Client: The target is acylphosphatase from Bacillales: MVRKKVTFSGRVQKVGFRLEIYCISQRMKLTGWVKNLKDGSVEAELQGEESQIYFLVNCMQSLKRASVKKMTITELPISEGEENFTIVG

The starting nanobody, numbered sequentially, is: EVQLVESGGGLVQTGDSLRLSCAASGSLTDVYISAWFRQAPGKQRELVARVSYDGTLYYADFAKVRFTISRDTAKQTVYLQMSSLRPEDTAVYYCAVLAGNRLYWGQGTQVTVSS

Computed backbone of the complex, before any changes:
């Protein structure tokens, strides 16, 4: 169980990017959230098994309808008792 | 319990081809993504290719020309056809399938390409 903050930069808004993160997260029962940032990037916090988060970020970097130019990942403390993944903005 | 079983790996020479197979040992429902990853010694596991439920394909840059992912949904099998193999392709190749509410990983099959 780990928690990571991931920021995706590039052509990642208005292309179904957050919805894809949501769909993959729900199918793997990851918890956390995803939102669009004002600078055009997408930010997510993902909590679950490290291999699941790794699978997700690789899938998002490969999404044909988007163009990820930069991705950053940082470690976060676990949020205990978190049960859902939500699109917050 | 469903298990993914990779096969088709081995020792080959530069320029050779290999076909990897990944078969599910039980019923998978609602397959969303099928993928091949690889992990070379001392490196992170990296995506090679994936196919989504709607047939959408992706290939990593190193695989675009030389590798082909395909699937047989009736047999619950995903394939990776690798051509023009190079020593840099030496790695353990892992199958991954996101189906239902679960991510499945295979145990891996070794591919070794000698010069």
């Amino acid at each position: 169980m780990v928690r990571k903050k991931v920021t995706f930069s590039g052509r990642v808004q208005k292309v179904g990017f957050r919805l894809e993160i949501y769909c993959i997260s729900q199918r793997m029962k990851l918890t956390g959230w995803v939102k669009n940032l004002k600078d055009g990037s997408v930010e997510a916090e993902l909590q679950g098994e490290e291999s699941q988060i790794y699978f997700l970020v690789n899938c998002m970097q490969s999404l044909k309808r988007a163009s990820v130019k930069k991705m950053t990942i940082t470690e976060l403390p676990i949020s205990e008792g978190e049960e859902n993944f939500t699109i917050v903005g | 319990e469903v298990q993914l079983v990779e096969s088709g790996g081995g020792l080959v020479q530069t320029g050779d081809s290999l076909r990897l197979s990944c078969a599910a040992s039980g019923s998978l429902t609602d397959v969303y993504i099928s993928a091949w990853f690889r992990q070379a010694p001392g490196k992170q596991r990296e995506l090679v290719a994936r196919v989504s439920y709607d047939g959408t394909l992706y290939y990593a840059d190193f695989a675009k020309v030389r590798f082909t992912i395909s699937r047989d949904t009736a047999k619950q099998t995903v394939y990776l056809q690798m051509s023009s193999l190079r020593p840099e392709d030496t790695a353990v190749y892992y199958c991954a399938v996101l189906a239902g509410n679960r991510l499945y990983w295979g145990q891996g099959t070794q591919v070794t390409v000698s010069s």

Consultant: All structures and binding effects here are computed predictions, not experimental measurements.

Client: What does S52D in the binder's CDR2 do?

Consultant: Predicted binding is much stronger, and this variant becomes the baseline. Serine has no stable contact, while aspartate sits near the target's E20, another negative charge. Binder R50 also loses a hydrogen bond to target S62. These contacts do not explain the gain.

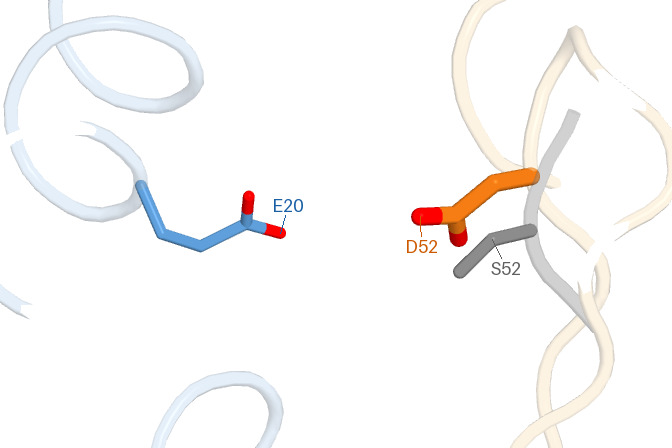
S52D is shown near target E20, with the old side chain gray, the new one orange and target residues blue. These views use one predicted model apiece and draw its polar contacts as dashes; some don't hold up in repeat predictions, and the text doesn't count them.

Client: What about R50F, also in CDR2?

Consultant: This is expected to be a much weaker binder, so the baseline stands. Arginine forms a salt bridge with target E20 and both touches target C59 and hydrogen-bonds to its backbone. Phenylalanine can make neither polar interaction, but the variant has no reliable pose to confirm that explanation.

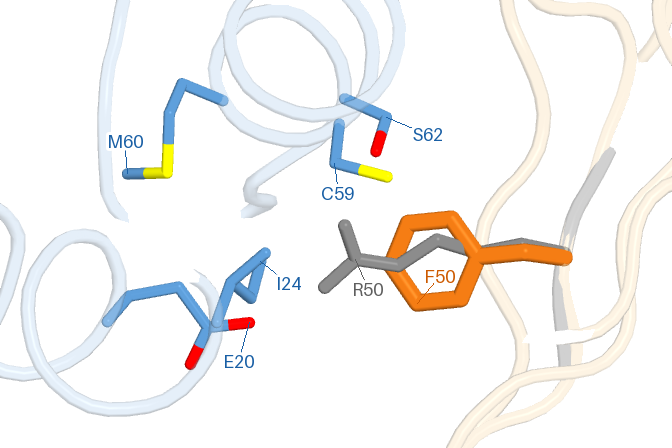
R50F is overlaid on the baseline pose near target E20, C59 and S62.

Client: And Y58F/L103F, in CDR2 and CDR3?

Consultant: Predicted binding is much weaker, and neither mutation is kept. Binder Y58 rests against target S62, L63 and K64, and binder L103 against target M28, Q52 and F55. The variant cannot be placed confidently. The missing hydroxyl, the bulkier residue at 103 or both could be responsible.

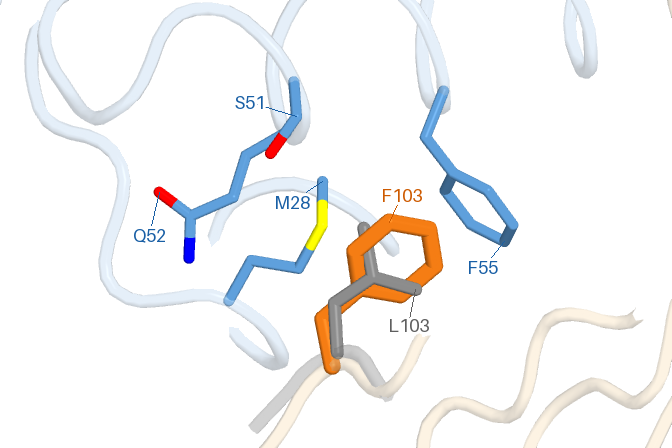
L103F is overlaid on the baseline pose near target M28, Q52 and F55.

Client: How does Y58N/N101S fare?

Consultant: It gives much stronger predicted binding, and both mutations join the baseline. At binder position 58, asparagine still touches target S62 but trades tyrosine's packing on L63 and K64 for a hydrogen bond to the K64 backbone. In CDR3, serine touches target K29 just as asparagine does. The new hydrogen bond may help, but the two effects cannot be separated.

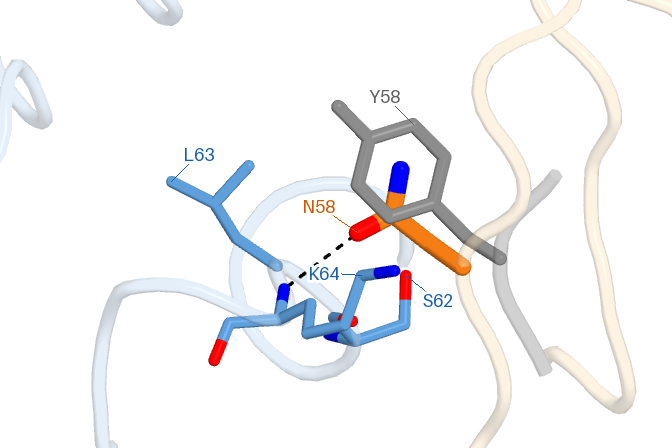
Y58N is shown with target S62, L63 and K64.

Client: What happens with R50G?

Consultant: Predicted binding becomes much weaker, so it is dropped. Glycine replaces neither arginine's salt bridge to target E20 nor its packing on C59. Binder Y32 gains a hydrogen bond to E20, but binder D30 and S101 lose contacts with target R27 and K29, respectively. Removing the side chain probably leaves a gap.

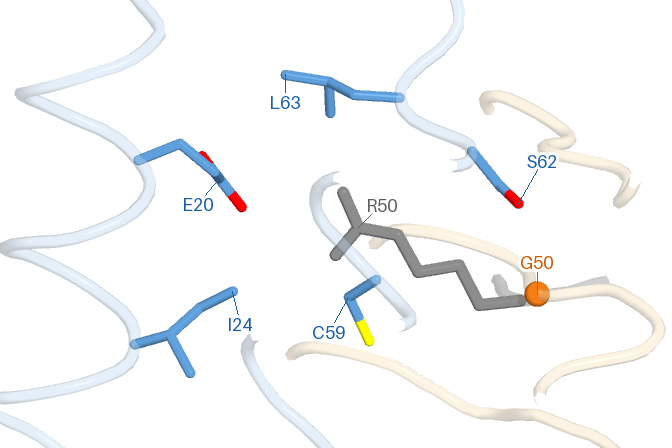
R50G is shown with target E20, C59 and S62.

Client: What about D30L in CDR1?

Consultant: A weaker binder is expected, and D30 stays. Its backbone hydrogen bond to target R27 disappears, and leucine finds no lasting contact. An acidic residue plausibly suits the neighborhood of that arginine better than a hydrophobic one.

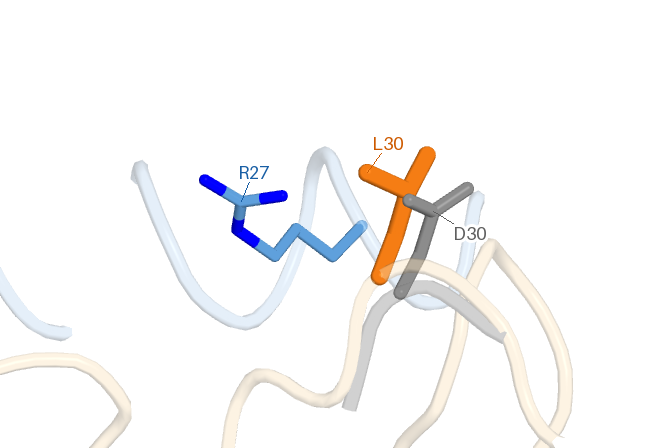
D30L is shown beside target R27.

Client: And I33T, in the same loop?

Consultant: Predicted binding is much weaker, so I33 remains. Isoleucine lies against target I24 and F55, whereas the smaller, more polar threonine reaches only F55. Binder Y32 picks up contact with I24, apparently too little to restore the hydrophobic cover.

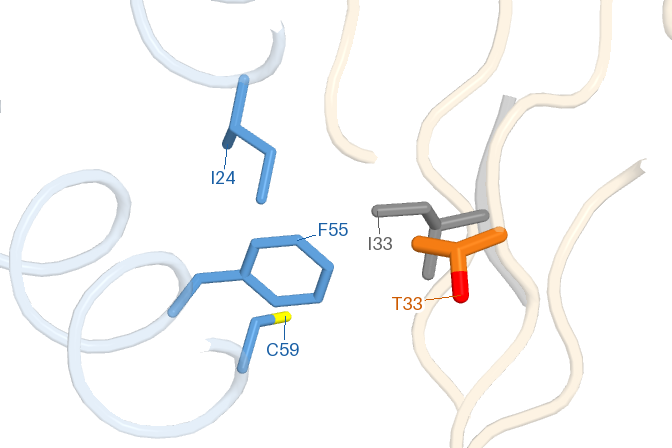
I33T is shown with target I24, F55 and C59.

Client: What does the neighboring Y32W do?

Consultant: It is expected to be a weaker binder and is set aside. Either ring leans on target R27, so tryptophan adds no partner, and binder D30 loses its backbone hydrogen bond to R27. The larger ring may nudge the loop out of place.

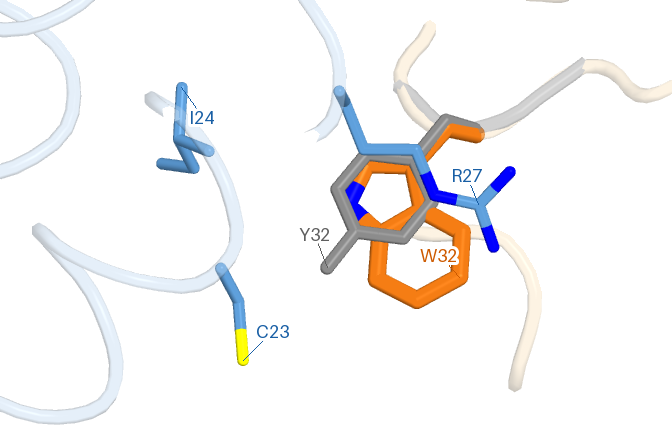
Y32W is shown with target C23, I24 and R27.

Client: How about A96M, at the base of CDR3?

Consultant: Much weaker binding is predicted, and alanine stays. Its methyl group sits against target F55, while the methionine variant has no dependable pose. There may be too little room for a long side chain.

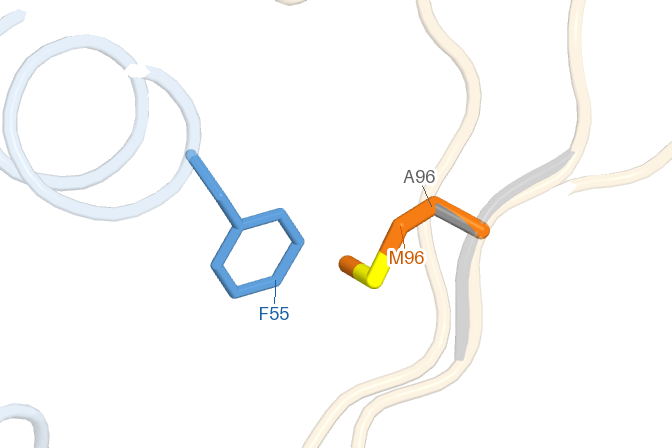
A96M is overlaid on the baseline pose beside target F55.

Client: What does R50F do on the present baseline?

Consultant: Predicted binding is stronger, and the mutation is carried forward. Phenylalanine gives up the salt bridge to target E20 but packs against both C59 and S62. Binder Y32 gains contact with target C23 and I24, and binder D52 forms a salt bridge with target R65. Binder N58 and S101 lose their packing on target S62 and K29, respectively.

The two R50F variants differ only by Y58N/N101S, so that pair reverses the mutation's predicted effect. Perhaps the smaller residue at 58 leaves room for the ring.

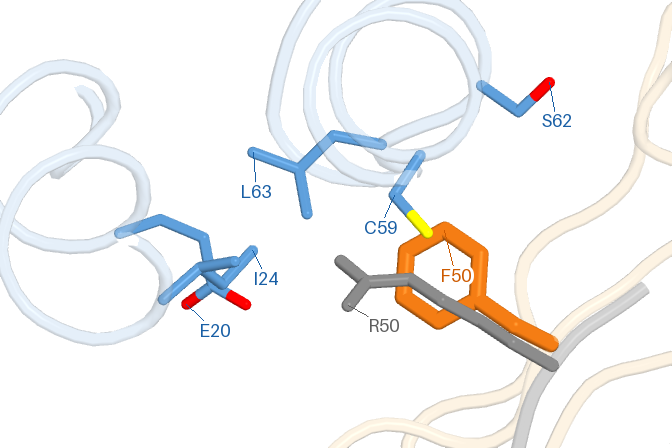
R50F is shown with target E20, C59, S62 and L63.

Client: And D30E?

Consultant: Predicted binding is essentially unchanged, so D30 stays. Both acids form a salt bridge with target R27, suggesting that charge matters more than length here. Binder Y32 loses its packing on target C23 and I24 at no evident net cost.

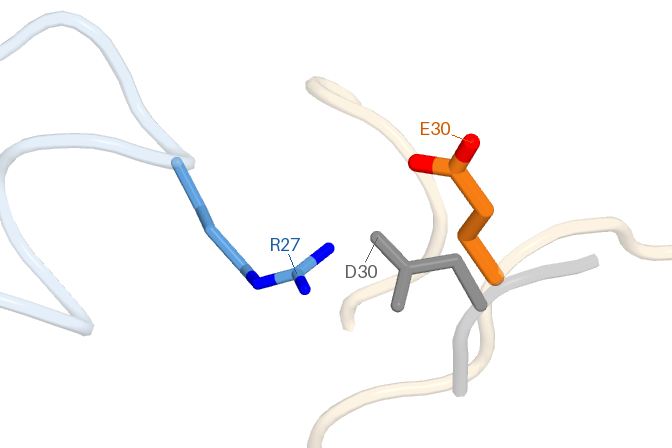
D30E is shown beside target R27.

Client: What about N58E/A96F in the binder?

Consultant: The pair is expected to make a much weaker binder and is dropped. In the baseline, N58 hydrogen-bonds to the backbone of target K64, and A96 only grazes target F55. The variant's placement is uncertain. Losing that bond or crowding F55 could each contribute.

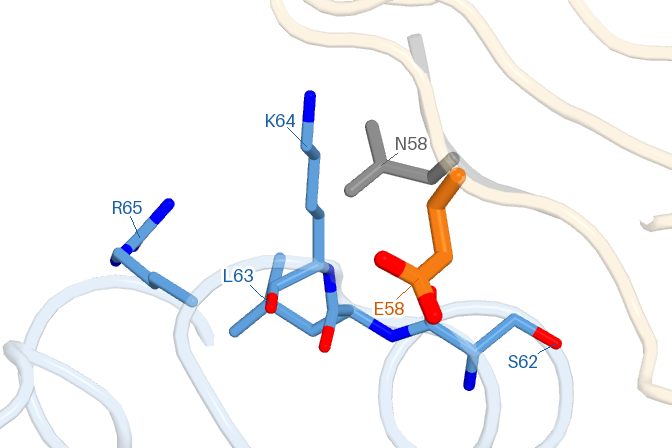
N58E is overlaid on the baseline pose near target S62, K64 and R65.

Client: How does Y59F in CDR2 fare?

Consultant: Predicted binding stays about the same, and the baseline keeps tyrosine. Either ring only brushes target S62, so the hydroxyl seems to contribute little.

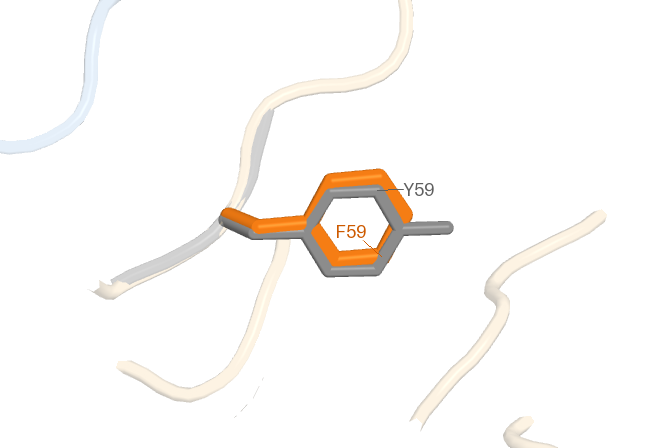
Y59F is shown with no target residue close enough to draw.

Client: And the binder's N58D?

Consultant: Predicted binding is much weaker, so asparagine is retained. Its amide can donate a hydrogen bond to the backbone of target K64, which the similarly sized, negatively charged aspartate cannot. That is a plausible cause, although the variant has no trustworthy pose.

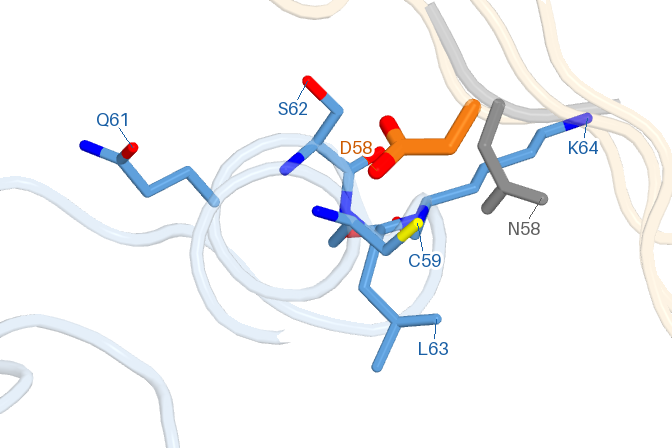
N58D is overlaid on the baseline pose near target S62, L63 and K64.

Client: What does S101R in CDR3 do?

Consultant: It leaves predicted binding about level and is not adopted. Serine only skims target R27, M28 and K29. Arginine hydrogen-bonds to the backbone of target Q26 and lies against K29, but repulsion from that lysine may cancel the benefit.

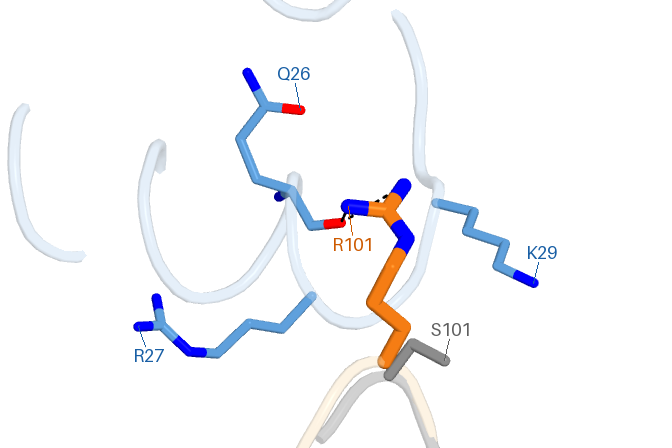
S101R is shown with target Q26, R27 and K29.

Client: What about Y32R/L103Y?

Consultant: A much weaker binder is expected, and the baseline holds. Binder Y32 hydrogen-bonds to target E20 and covers C23, I24 and R27, while binder L103 touches target M28 and F55. No convincing pose emerges for the variant. Arginine might repel R27, or tyrosine might crowd the hydrophobic patch, but neither can be singled out.

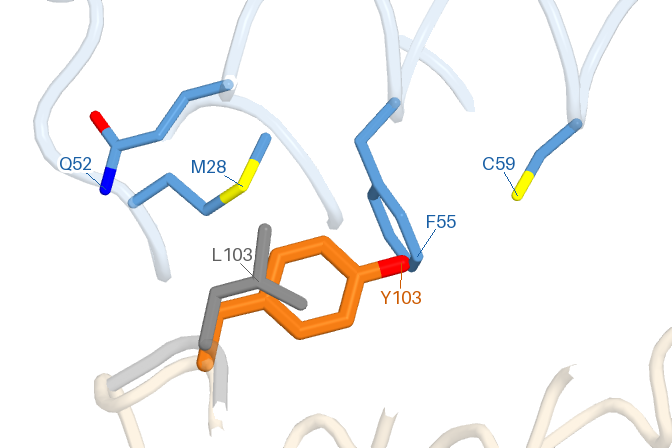
L103Y is overlaid on the baseline pose near target M28, Q52 and F55.

Client: Which design comes out best overall?

Consultant: The one carrying R50F/S52D/Y58N/N101S, which has a confidently modelled interface and much stronger predicted binding than the start: EVQLVESGGGLVQTGDSLRLSCAASGSLTDVYISAWFRQAPGKQRELVAFVDYDGTLNYADFAKVRFTISRDTAKQTVYLQMSSLRPEDTAVYYCAVLAGSRLYWGQGTQVTVSS

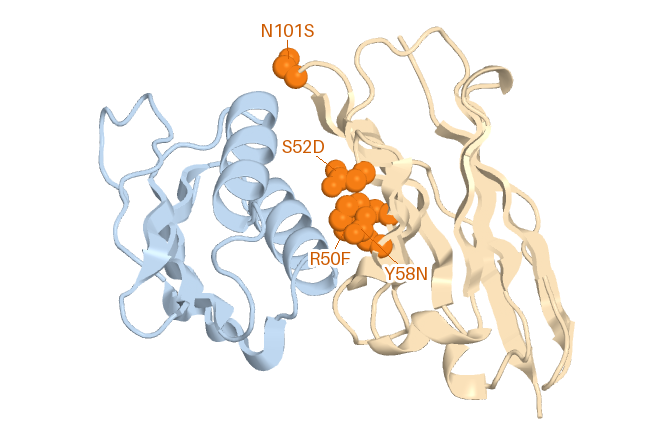
The final complex shows the target in pale blue, the binder in pale orange and the mutated side chains as orange spheres.

Client: So what does this target want from a binder?

Consultant: The predictions favor hydrophobic cover over target I24, M28 and F55, supplied by binder I33, L98 and L103 together with framework F37 and W105. Binder position 96 does best kept small.

Around that patch, they favor an acid at binder position 30 for target R27, tyrosine at 32 for target E20 and its helix, and asparagine at 58 for the backbone of target K64. Aspartate is preferred at 52, where it ends up paired with target R65. Phenylalanine at 50 suits target C59 and S62, but only once Y58N/N101S is present. Binder positions 59 and 101 appear more tolerant.

The predictions argue against glycine at 50, threonine at 33, leucine at 30, tryptophan at 32, bulk at 96 and negative charge at 58. Aromatic residues at 103 are also suspect, though they appear only in paired mutations.